Antibody substitutions against a Stenotrophomonas plasmid stabilization protein

The starting design was an antibody Fv modelled against a plasmid stabilization protein, possibly a single domain of it, from an unclassified Stenotrophomonas.

Target: MSVAWTPGATEDRQRFLDAAFERAMEKEDPSIYRAALEADTNITQEALALDGVATWREGPLDGTRLYVCRGAPYLLVYTRNGNDVQIIWVAPTASNWKSSI

Starting design: VH: EVKLEESGGGLVQPGGSMKLSCVASGFTSDNPFMNWVRQSPEKGLEWVAEIATVAIMDVTYYAESVKGRFTISSDKSKRSVYLQMNNLRAEDTGIYFCSLEIMGVRYWGQGTLVTVSS VL: QAVVTQESALTTSPGETVTLTCRSSTGAVTTSNFPNWVQEKPDHLFTGLIGGTNKRVPGVPARFSGSLIGDKAALTITGAQTDDEAIYFCALKIDDIWVFGGGTKLTVL

The two are predicted to dock like this:
Amino acid sequence: MSVAWTPGATEDRQRFLDAAFERAMEKEDPSIYRAALEADTNITQEALALDGVATWREGPLDGTRLYVCRGAPYLLVYTRNGNDVQIIWVAPTASNWKSSI
Amino acid sequence: EVKLEESGGGLVQPGGSMKLSCVASGFTSDNPFMNWVRQSPEKGLEWVAEIATVAIMDVTYYAESVKGRFTISSDKSKRSVYLQMNNLRAEDTGIYFCSLEIMGVRYWGQGTLVTVSS
Amino acid sequence: QAVVTQESALTTSPGETVTLTCRSSTGAVTTSNFPNWVQEKPDHLFTGLIGGTNKRVPGVPARFSGSLIGDKAALTITGAQTDDEAIYFCALKIDDIWVFGGGTKLTVL
Repeated sequence: MSVAWTPGATEDRQRFLDAAFERAMEKEDPSIYRAALEADTNITQEALALDGVATWREGPLDGTRLYVCRGAPYLLVYTRNGNDVQIIWVAPTASNWKSSI
Repeated sequence: EVKLEESGGGLVQPGGSMKLSCVASGFTSDNPFMNWVRQSPEKGLEWVAEIATVAIMDVTYYAESVKGRFTISSDKSKRSVYLQMNNLRAEDTGIYFCSLEIMGVRYWGQGTLVTVSS
Repeated sequence: QAVVTQESALTTSPGETVTLTCRSSTGAVTTSNFPNWVQEKPDHLFTGLIGGTNKRVPGVPARFSGSLIGDKAALTITGAQTDDEAIYFCALKIDDIWVFGGGTKLTVL
């Protein structure tokens, strides 16, 4: 019973935080970065609940599942093996990343 | 200020069809979940359907009682959600509310009455 | 099919603290059920109060708070007002569907 993140998914989250930090500096508005940190917390909390959920939406690749976050503007692509969940991608809901597959 | 306006309700015979519409405004999130919920004296509040519109696909969910008969859809450019209801039954009678979930919080419209009666 | 259960009625007085509860037939309520609270006033006027367990809808007064208490979701009204007399529904997300409770009629005397 575990939820883990691939290096790629961890890098996805870090890229979103880094981008928010840069925007906060450009706009001289630290609330932009604070909102991104809150969104990242919400992403991790929603991901932690995935190992207890029996239902799923089929993901964009064979053997993957899709979860649309409710507390952040992101989706999670993950795999499940028994009680072990692995998050492989984190993407903005507005991003058309499927076209690169 | 978030605003939701439902329309399209009315009287319809059993076996008939009807399409409901909801226009949402006053928000800036790119991740809204749009819902239809109905209220009747017999069943109280009953969730009907949900759509999450993401760039790569629409993600839809249905209550078991309406699967195969109802279709939820959206038009992002019009900030609208629709409920196509087919093969209507008397038990589908109720007030249909549009609701919008943004970042975990939910907003409600005023409702539109659907009456399925011979 | 999952059933969400609420108290059918509660009575309180102005200034008192009252807590409404929401339980699931499928097990303990957690944040993964995304507990929602909505207020209904006459005539079928619905106002969202709380989503995601404890997140207050913008514009909702601070006396309304959401939490998990034991195995249940809870809505607490701290310092109830006569205008809080209404029906309160909870909704839980269970296996990708939303299930509403039967509602609690709150009387403020």

Every structure here, and every gain, loss or tie in binding, came from calculation and not from experiment. Numbering is sequential along each chain. H: and L: mark the antibody's heavy and light chains, and residues without a prefix are the target's.

At the start, the target's Arg70 formed salt bridges with H:Glu50 and H:Glu101 and lay against H:Phe33, L:Phe34, L:Lys93 and L:Trp98. In CDR-H1, H:Asn31 hydrogen-bonded to the backbone of Cys69 and Ala72. CDR-H2 touched Leu66, Val68 and the stretch from Thr93 to Lys98, CDR-H3 covered Gly71 to Pro73, and CDR-L3 reached Thr55.

Round 1 made H:G104L in CDR-H3, where the glycine shared a backbone hydrogen bond with Arg70. Predicted binding was improved, and this became the running best. The leucine gave up that bond but rested against Arg70 and Gly71, while H:Asp30 picked up Thr93 and Ala94. Nonpolar cover over this loop was probably worth more than the bond.

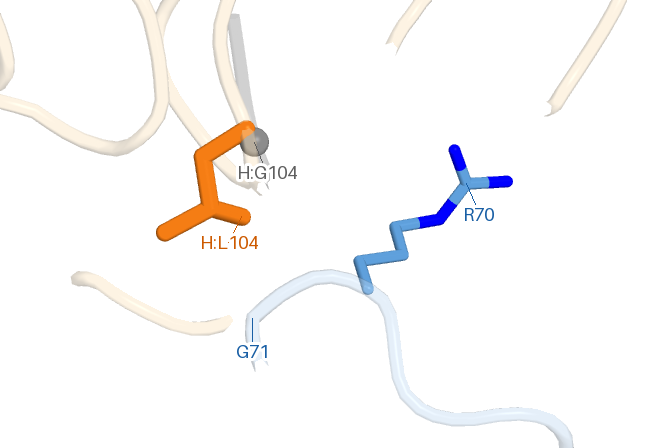
H:G104L beside Arg70 and Gly71, with the old side chain in gray, the new one in orange and target residues in blue. The close-ups each come from a single predicted structure, whose polar contacts are dashed; the text goes by what most predictions agree on, which may be fewer bonds.

Round 2 tried L:F34Y on a CDR-L1 ring lying against Glu46 and Arg70. It was predicted to diminish binding. The tyrosine kept both contacts and added hydrogen bonds to Glu46 and Tyr67, which may not have repaid the cost of taking its hydroxyl out of water.

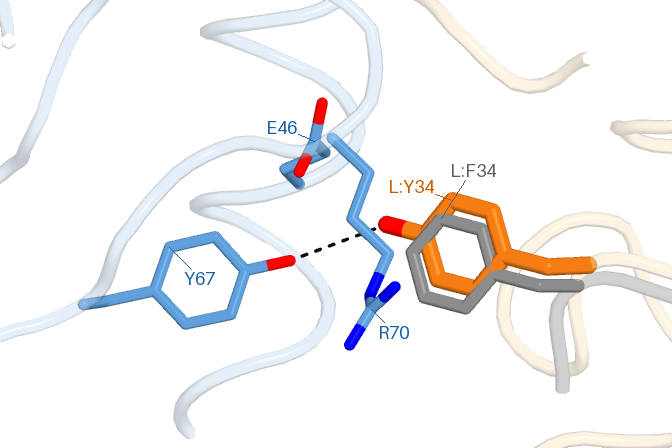
L:F34Y with Glu46, Tyr67 and Arg70.

In round 3, H:E101R replaced the CDR-H3 glutamate paired with Arg70. Predicted binding was sharply reduced, and the complex could not be modelled reliably. The likely cause was that an attractive charge had become a repulsive one beside Arg70.

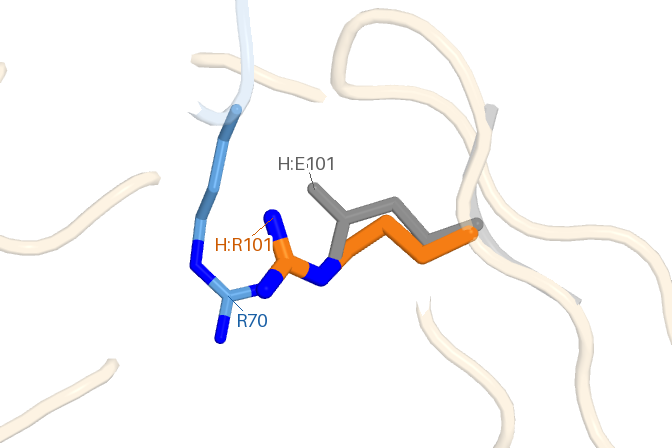
H:E101R near Arg70, with the variant laid onto the earlier pose.

Round 4 combined H:T53S+H:A55F+H:I56L in CDR-H2. The threonine had no stable contact, the alanine touched Ala94 and bonded to the Thr93 backbone, and the isoleucine met Trp97 and Lys98. Predicted binding was essentially unchanged. H:Phe55 kept the Thr93 bond and added one to Asn96, H:Ser53 grazed Asn96, and H:Leu56 lost touch with the target. Gains and losses may have cancelled.

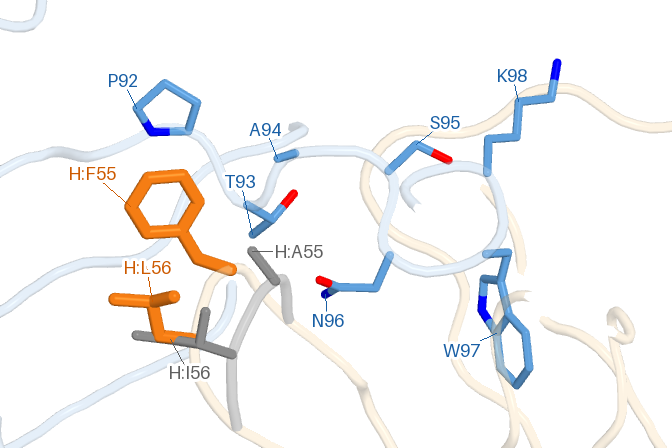
H:A55F and H:I56L along the stretch from Pro92 to Lys98.

Round 5 introduced L:S32Y+L:K93P+L:D95M, at residues that brushed Ala49, lay against Arg70 and brushed Thr55, respectively. The set was predicted to diminish binding greatly. L:Tyr32 reached Gln45, Leu48 and Ala49, and L:Met95 met Ala54, but L:Pro93 left Arg70 and the heavy chain lost contacts with Leu66, Ala94 and Lys98. Proline may have distorted CDR-L3, though its effect was not isolated.

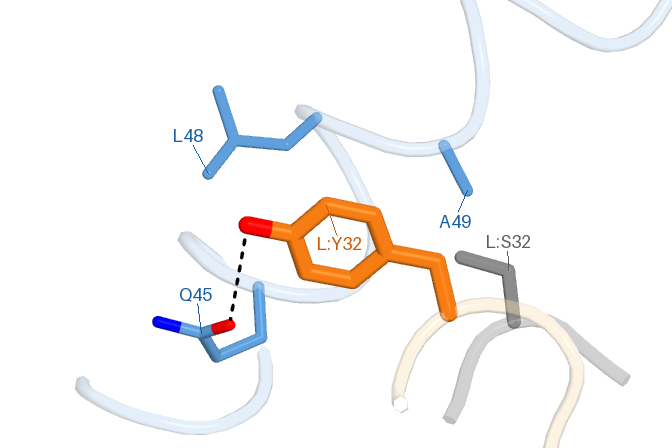
L:S32Y with Gln45, Leu48 and Ala49.

Round 6 made H:L104S, removing the leucine that covered Arg70 and Gly71. Predicted binding was reduced. Serine restored the backbone bond that glycine had made but lost the packing, again suggesting that nonpolar bulk mattered more here.

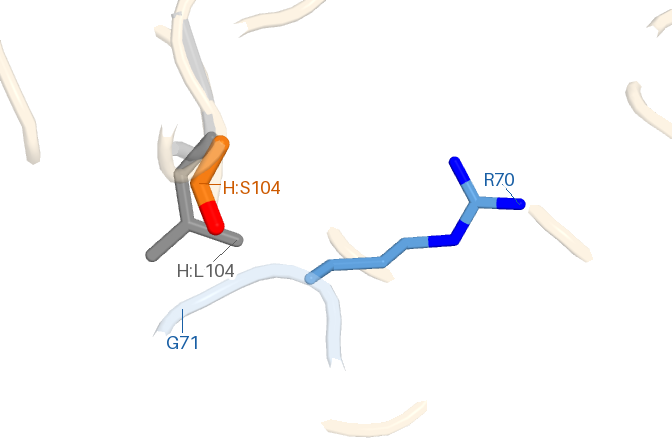
H:L104S beside Arg70 and Gly71.

Round 7 tested H:F33L+H:E101Q+L:W98D. All three original residues touched Arg70, and the phenylalanine also covered Val68 and Cys69. Predicted binding was greatly reduced, with no dependable placement of the antibody. Losing aromatic walls and a salt bridge together probably dismantled the arginine's pocket, but the blame could not be divided.

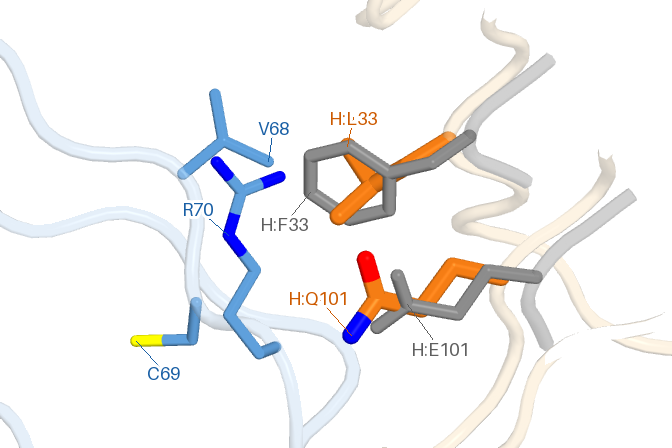
H:F33L and H:E101Q with Val68, Cys69 and Arg70.

Round 8 brought H:D30F+H:N31T+L:K93E. The aspartate had contacted Thr93 and Ala94, the asparagine Thr93 and the Cys69 and Ala72 backbone, and the lysine Arg70. Predicted binding stayed about level. H:Thr31 hydrogen-bonded to Thr93, H:Phe30 only skimmed Pro73, and L:Lys55 gained a salt bridge with Glu38. L:Glu93 hardly reached Arg70, so relief of charge repulsion may just have offset lost contacts.

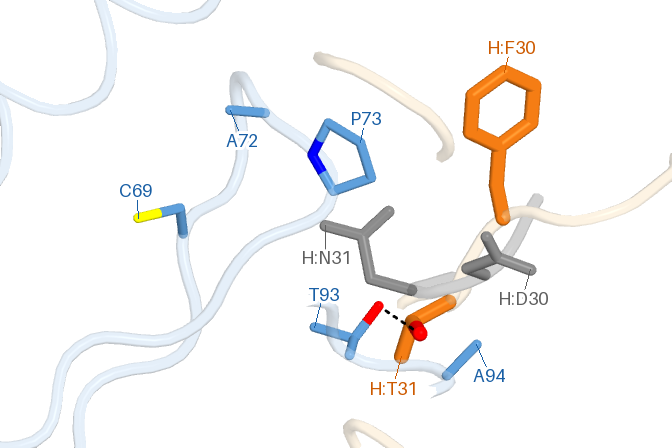
H:N31T and H:D30F with Cys69, Ala72, Pro73, Thr93 and Ala94.

In round 9, H:E101Q+H:L104D+L:F34Q altered a salt-bridge partner of Arg70 and two nonpolar residues resting on it. The combination was predicted to diminish binding severely and gave no trustworthy pose. As in round 7, both charge pairing and packing had been stripped away, and the new aspartate apparently could not stand in for the glutamate.

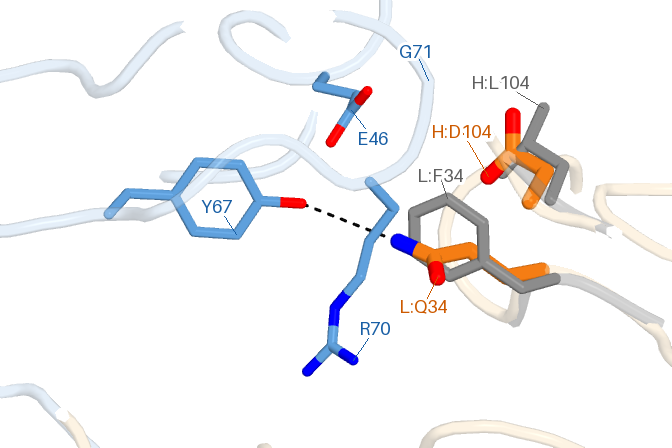
L:F34Q and H:L104D with Glu46, Tyr67, Arg70 and Gly71.

Round 10 took H:A55F alone, at the alanine next to Thr93 and Ala94. Predicted binding was about unchanged. The ring settled against Leu75, Trp89, Ala91, Pro92 and Thr93, with the backbone bond intact. H:Ile56 gained Pro60 but lost Lys98, and H:Met57 lost Trp97, so the loop seemed to trade one surface for another.

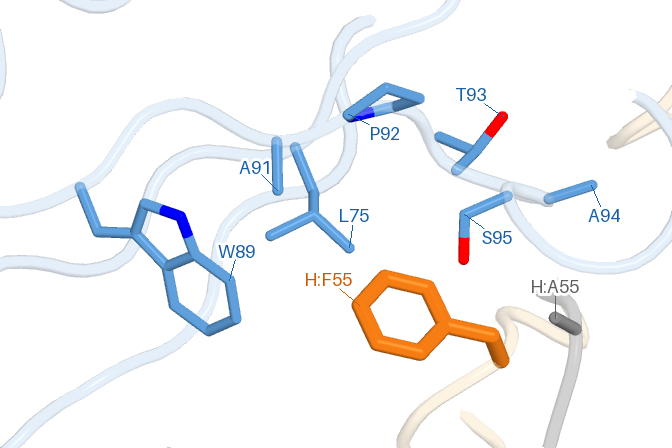
H:A55F with Leu75, Trp89 and Ala91 to Ser95.

Round 11 applied H:V54T+H:A55F+L:K93R, where the valine touched Val68 and Thr93, the alanine Thr93 and Ala94, and the lysine Arg70. Together they were predicted to boost binding, and all three passed into the running best. The pose shifted. H:Phe55 lay on Leu75, Trp89, Ala91, Pro92 and Ala94, H:Thr54 met Leu75 and Thr93, and L:Arg93 stayed against Arg70 despite their like charges. CDR-H1 gained contacts with Ser95 and Trp97, while CDR-H2 let go of Trp97 and Lys98. Since H:A55F alone had been neutral, the gain presumably needed at least one of its companions.

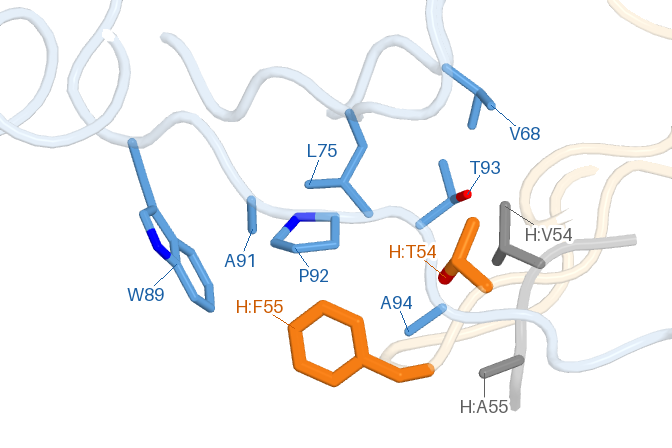
H:A55F and H:V54T with Val68, Leu75, Trp89 and Ala91 to Ala94.

Round 12 tried H:S29F+H:I56L+L:I97Q. The serine's backbone bonded to Ser95 and Trp97, H:Ile56 now lay on Pro60, Leu75 and Trp89, and L:Ile97 had no lasting contact. Predicted binding hardly moved. H:Leu56 kept the same partners, while H:Phe29 and L:Gln97 held none. H:Asp30 lost its Ser95 bonds and H:Thr54 its Thr93 contact, which suggested that these contributed little.

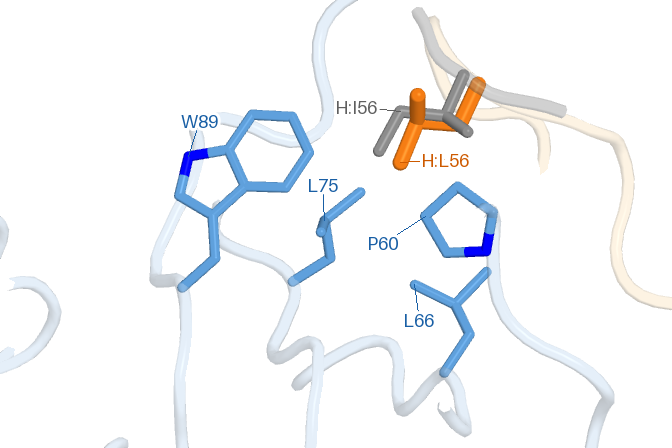
H:I56L with Pro60, Leu66, Leu75 and Trp89.

Round 13 isolated H:I56L, facing Pro60, Leu75 and Trp89. Predicted binding was effectively unchanged. Leucine covered the same residues, so the side chain's branching seemed unimportant.

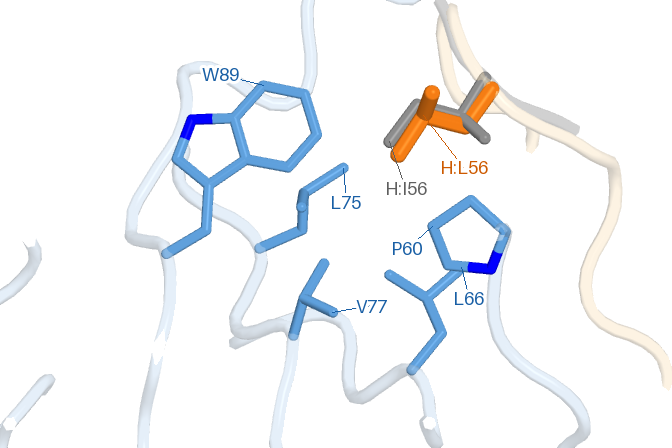
H:I56L alone with Pro60, Leu66, Leu75, Val77 and Trp89.

Round 14 made H:T54K+H:F55H+H:L104G, replacing the threonine on Leu75 and Thr93, the ring on the Leu75 and Trp89 patch, and the leucine on Arg70 and Gly71. This was predicted to diminish binding. H:Lys54 retained only Thr93, H:His55 only Ala94, and H:Gly104 nothing stable, while CDR-H1 rearranged its bonds. Lost nonpolar packing was the likely cause, though the two sites' shares were unknown.

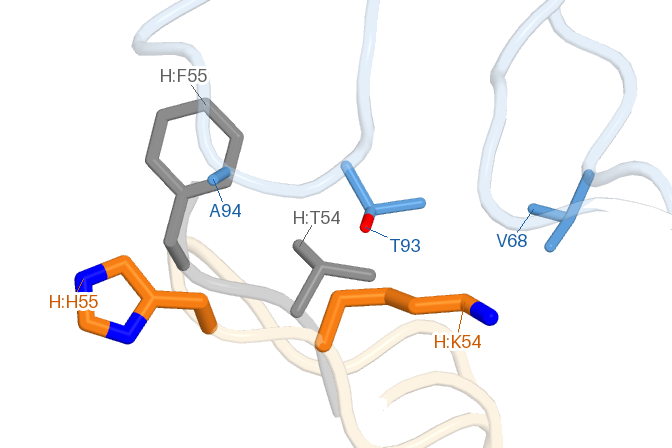
H:F55H and H:T54K with Val68, Thr93 and Ala94, the old binder laid onto the new pose.

Round 15 tested H:S29F alone, at the serine bonded to Ser95 and Trp97. Predicted binding remained much the same. The phenylalanine merely grazed Trp97 and the backbone bonds disappeared, implying that they were dispensable.

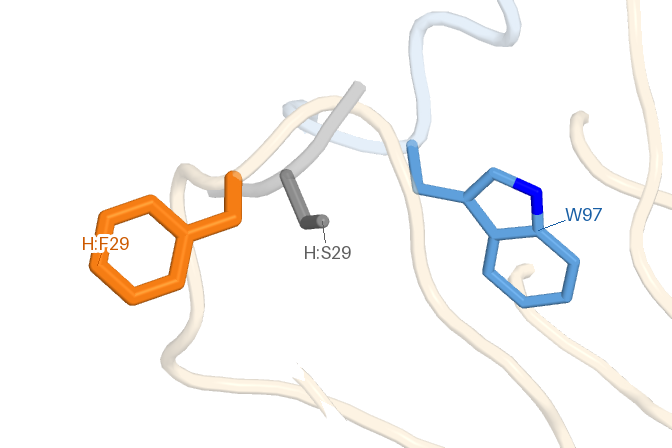
H:S29F near Trp97.

In round 16, H:A52T enlarged a CDR-H2 residue resting on Val68. No clear change in binding was predicted. Threonine kept that contact, H:Thr54 regained Val68 and H:Thr53 bonded to Ser95. The contacts did not explain why these additions brought no benefit.

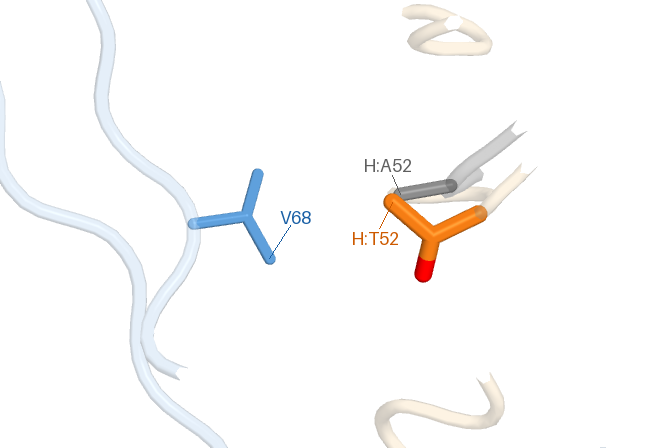
H:A52T against Val68.

Round 17 made L:I97Q at a CDR-L3 position that stood clear of the target. Predicted binding was about unchanged, probably because glutamine found no partner either.

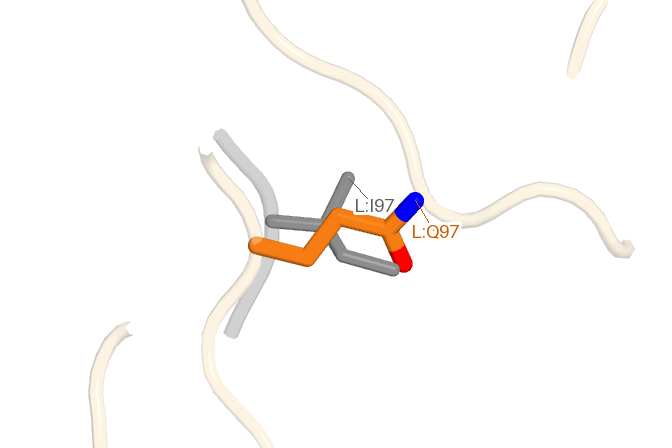
L:I97Q, with no target residue close enough to be drawn.

Round 18 tried H:I56M at the isoleucine on Pro60, Leu75 and Trp89. Predicted binding again held level. Methionine kept these partners and H:Asp30 added a backbone bond with Ala94. The patch appeared to accept nonpolar side chains of similar size equally well.

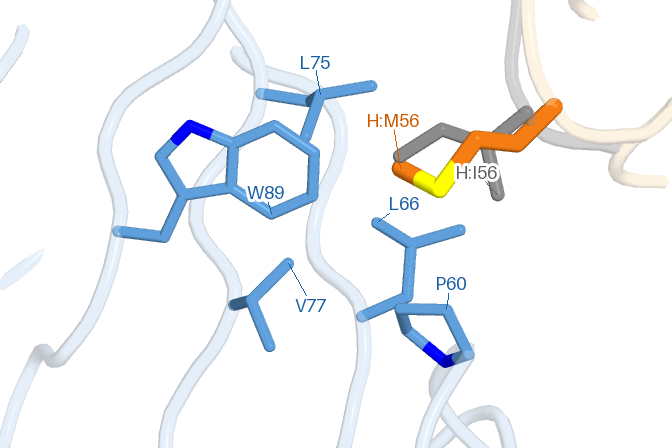
H:I56M with Pro60, Leu66, Leu75, Val77 and Trp89.

The best design overall was that of round 11, carrying H:V54T+H:A55F+H:G104L+L:K93R. Its predicted binding was greatly improved over the start, although confidence in the modelled interface was only moderate.

Final design: VH: EVKLEESGGGLVQPGGSMKLSCVASGFTSDNPFMNWVRQSPEKGLEWVAEIATTFIMDVTYYAESVKGRFTISSDKSKRSVYLQMNNLRAEDTGIYFCSLEIMLVRYWGQGTLVTVSS VL: QAVVTQESALTTSPGETVTLTCRSSTGAVTTSNFPNWVQEKPDHLFTGLIGGTNKRVPGVPARFSGSLIGDKAALTITGAQTDDEAIYFCALRIDDIWVFGGGTKLTVL

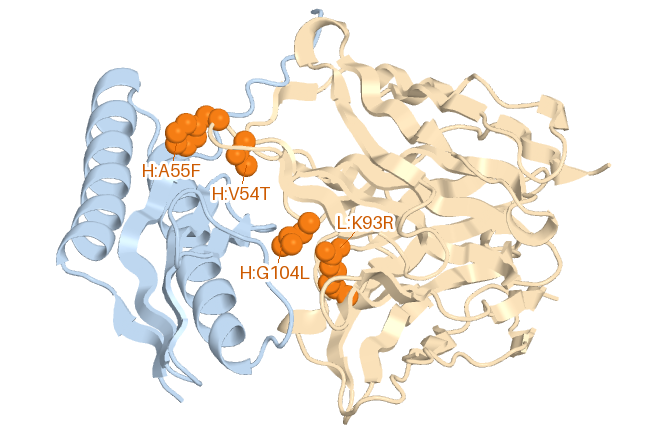
The whole final complex, with the target in pale blue, the binder in pale orange and side chains that differ from the start as orange spheres.

The predictions favored, above all, a binder that enclosed Arg70 with acids at H:50 and H:101, aromatic rings at H:33, L:34 and L:98, and leucine at H:104. They also favored nonpolar cover over Pro60, Leu75 and Trp89, with isoleucine, leucine or methionine at H:56 and phenylalanine at H:55, the latter helping only alongside H:Thr54 and L:Arg93. CDR-H1 and nearby framework residues held the target's tail around Trp97, but H:29 tolerated change, as did H:52 and L:97. The changes to avoid were a positive charge at H:101, a small residue at H:104, tyrosine at L:34, and combinations that stripped charge and packing from around Arg70. Extra hydrogen bonds alone were no assurance of better predicted binding.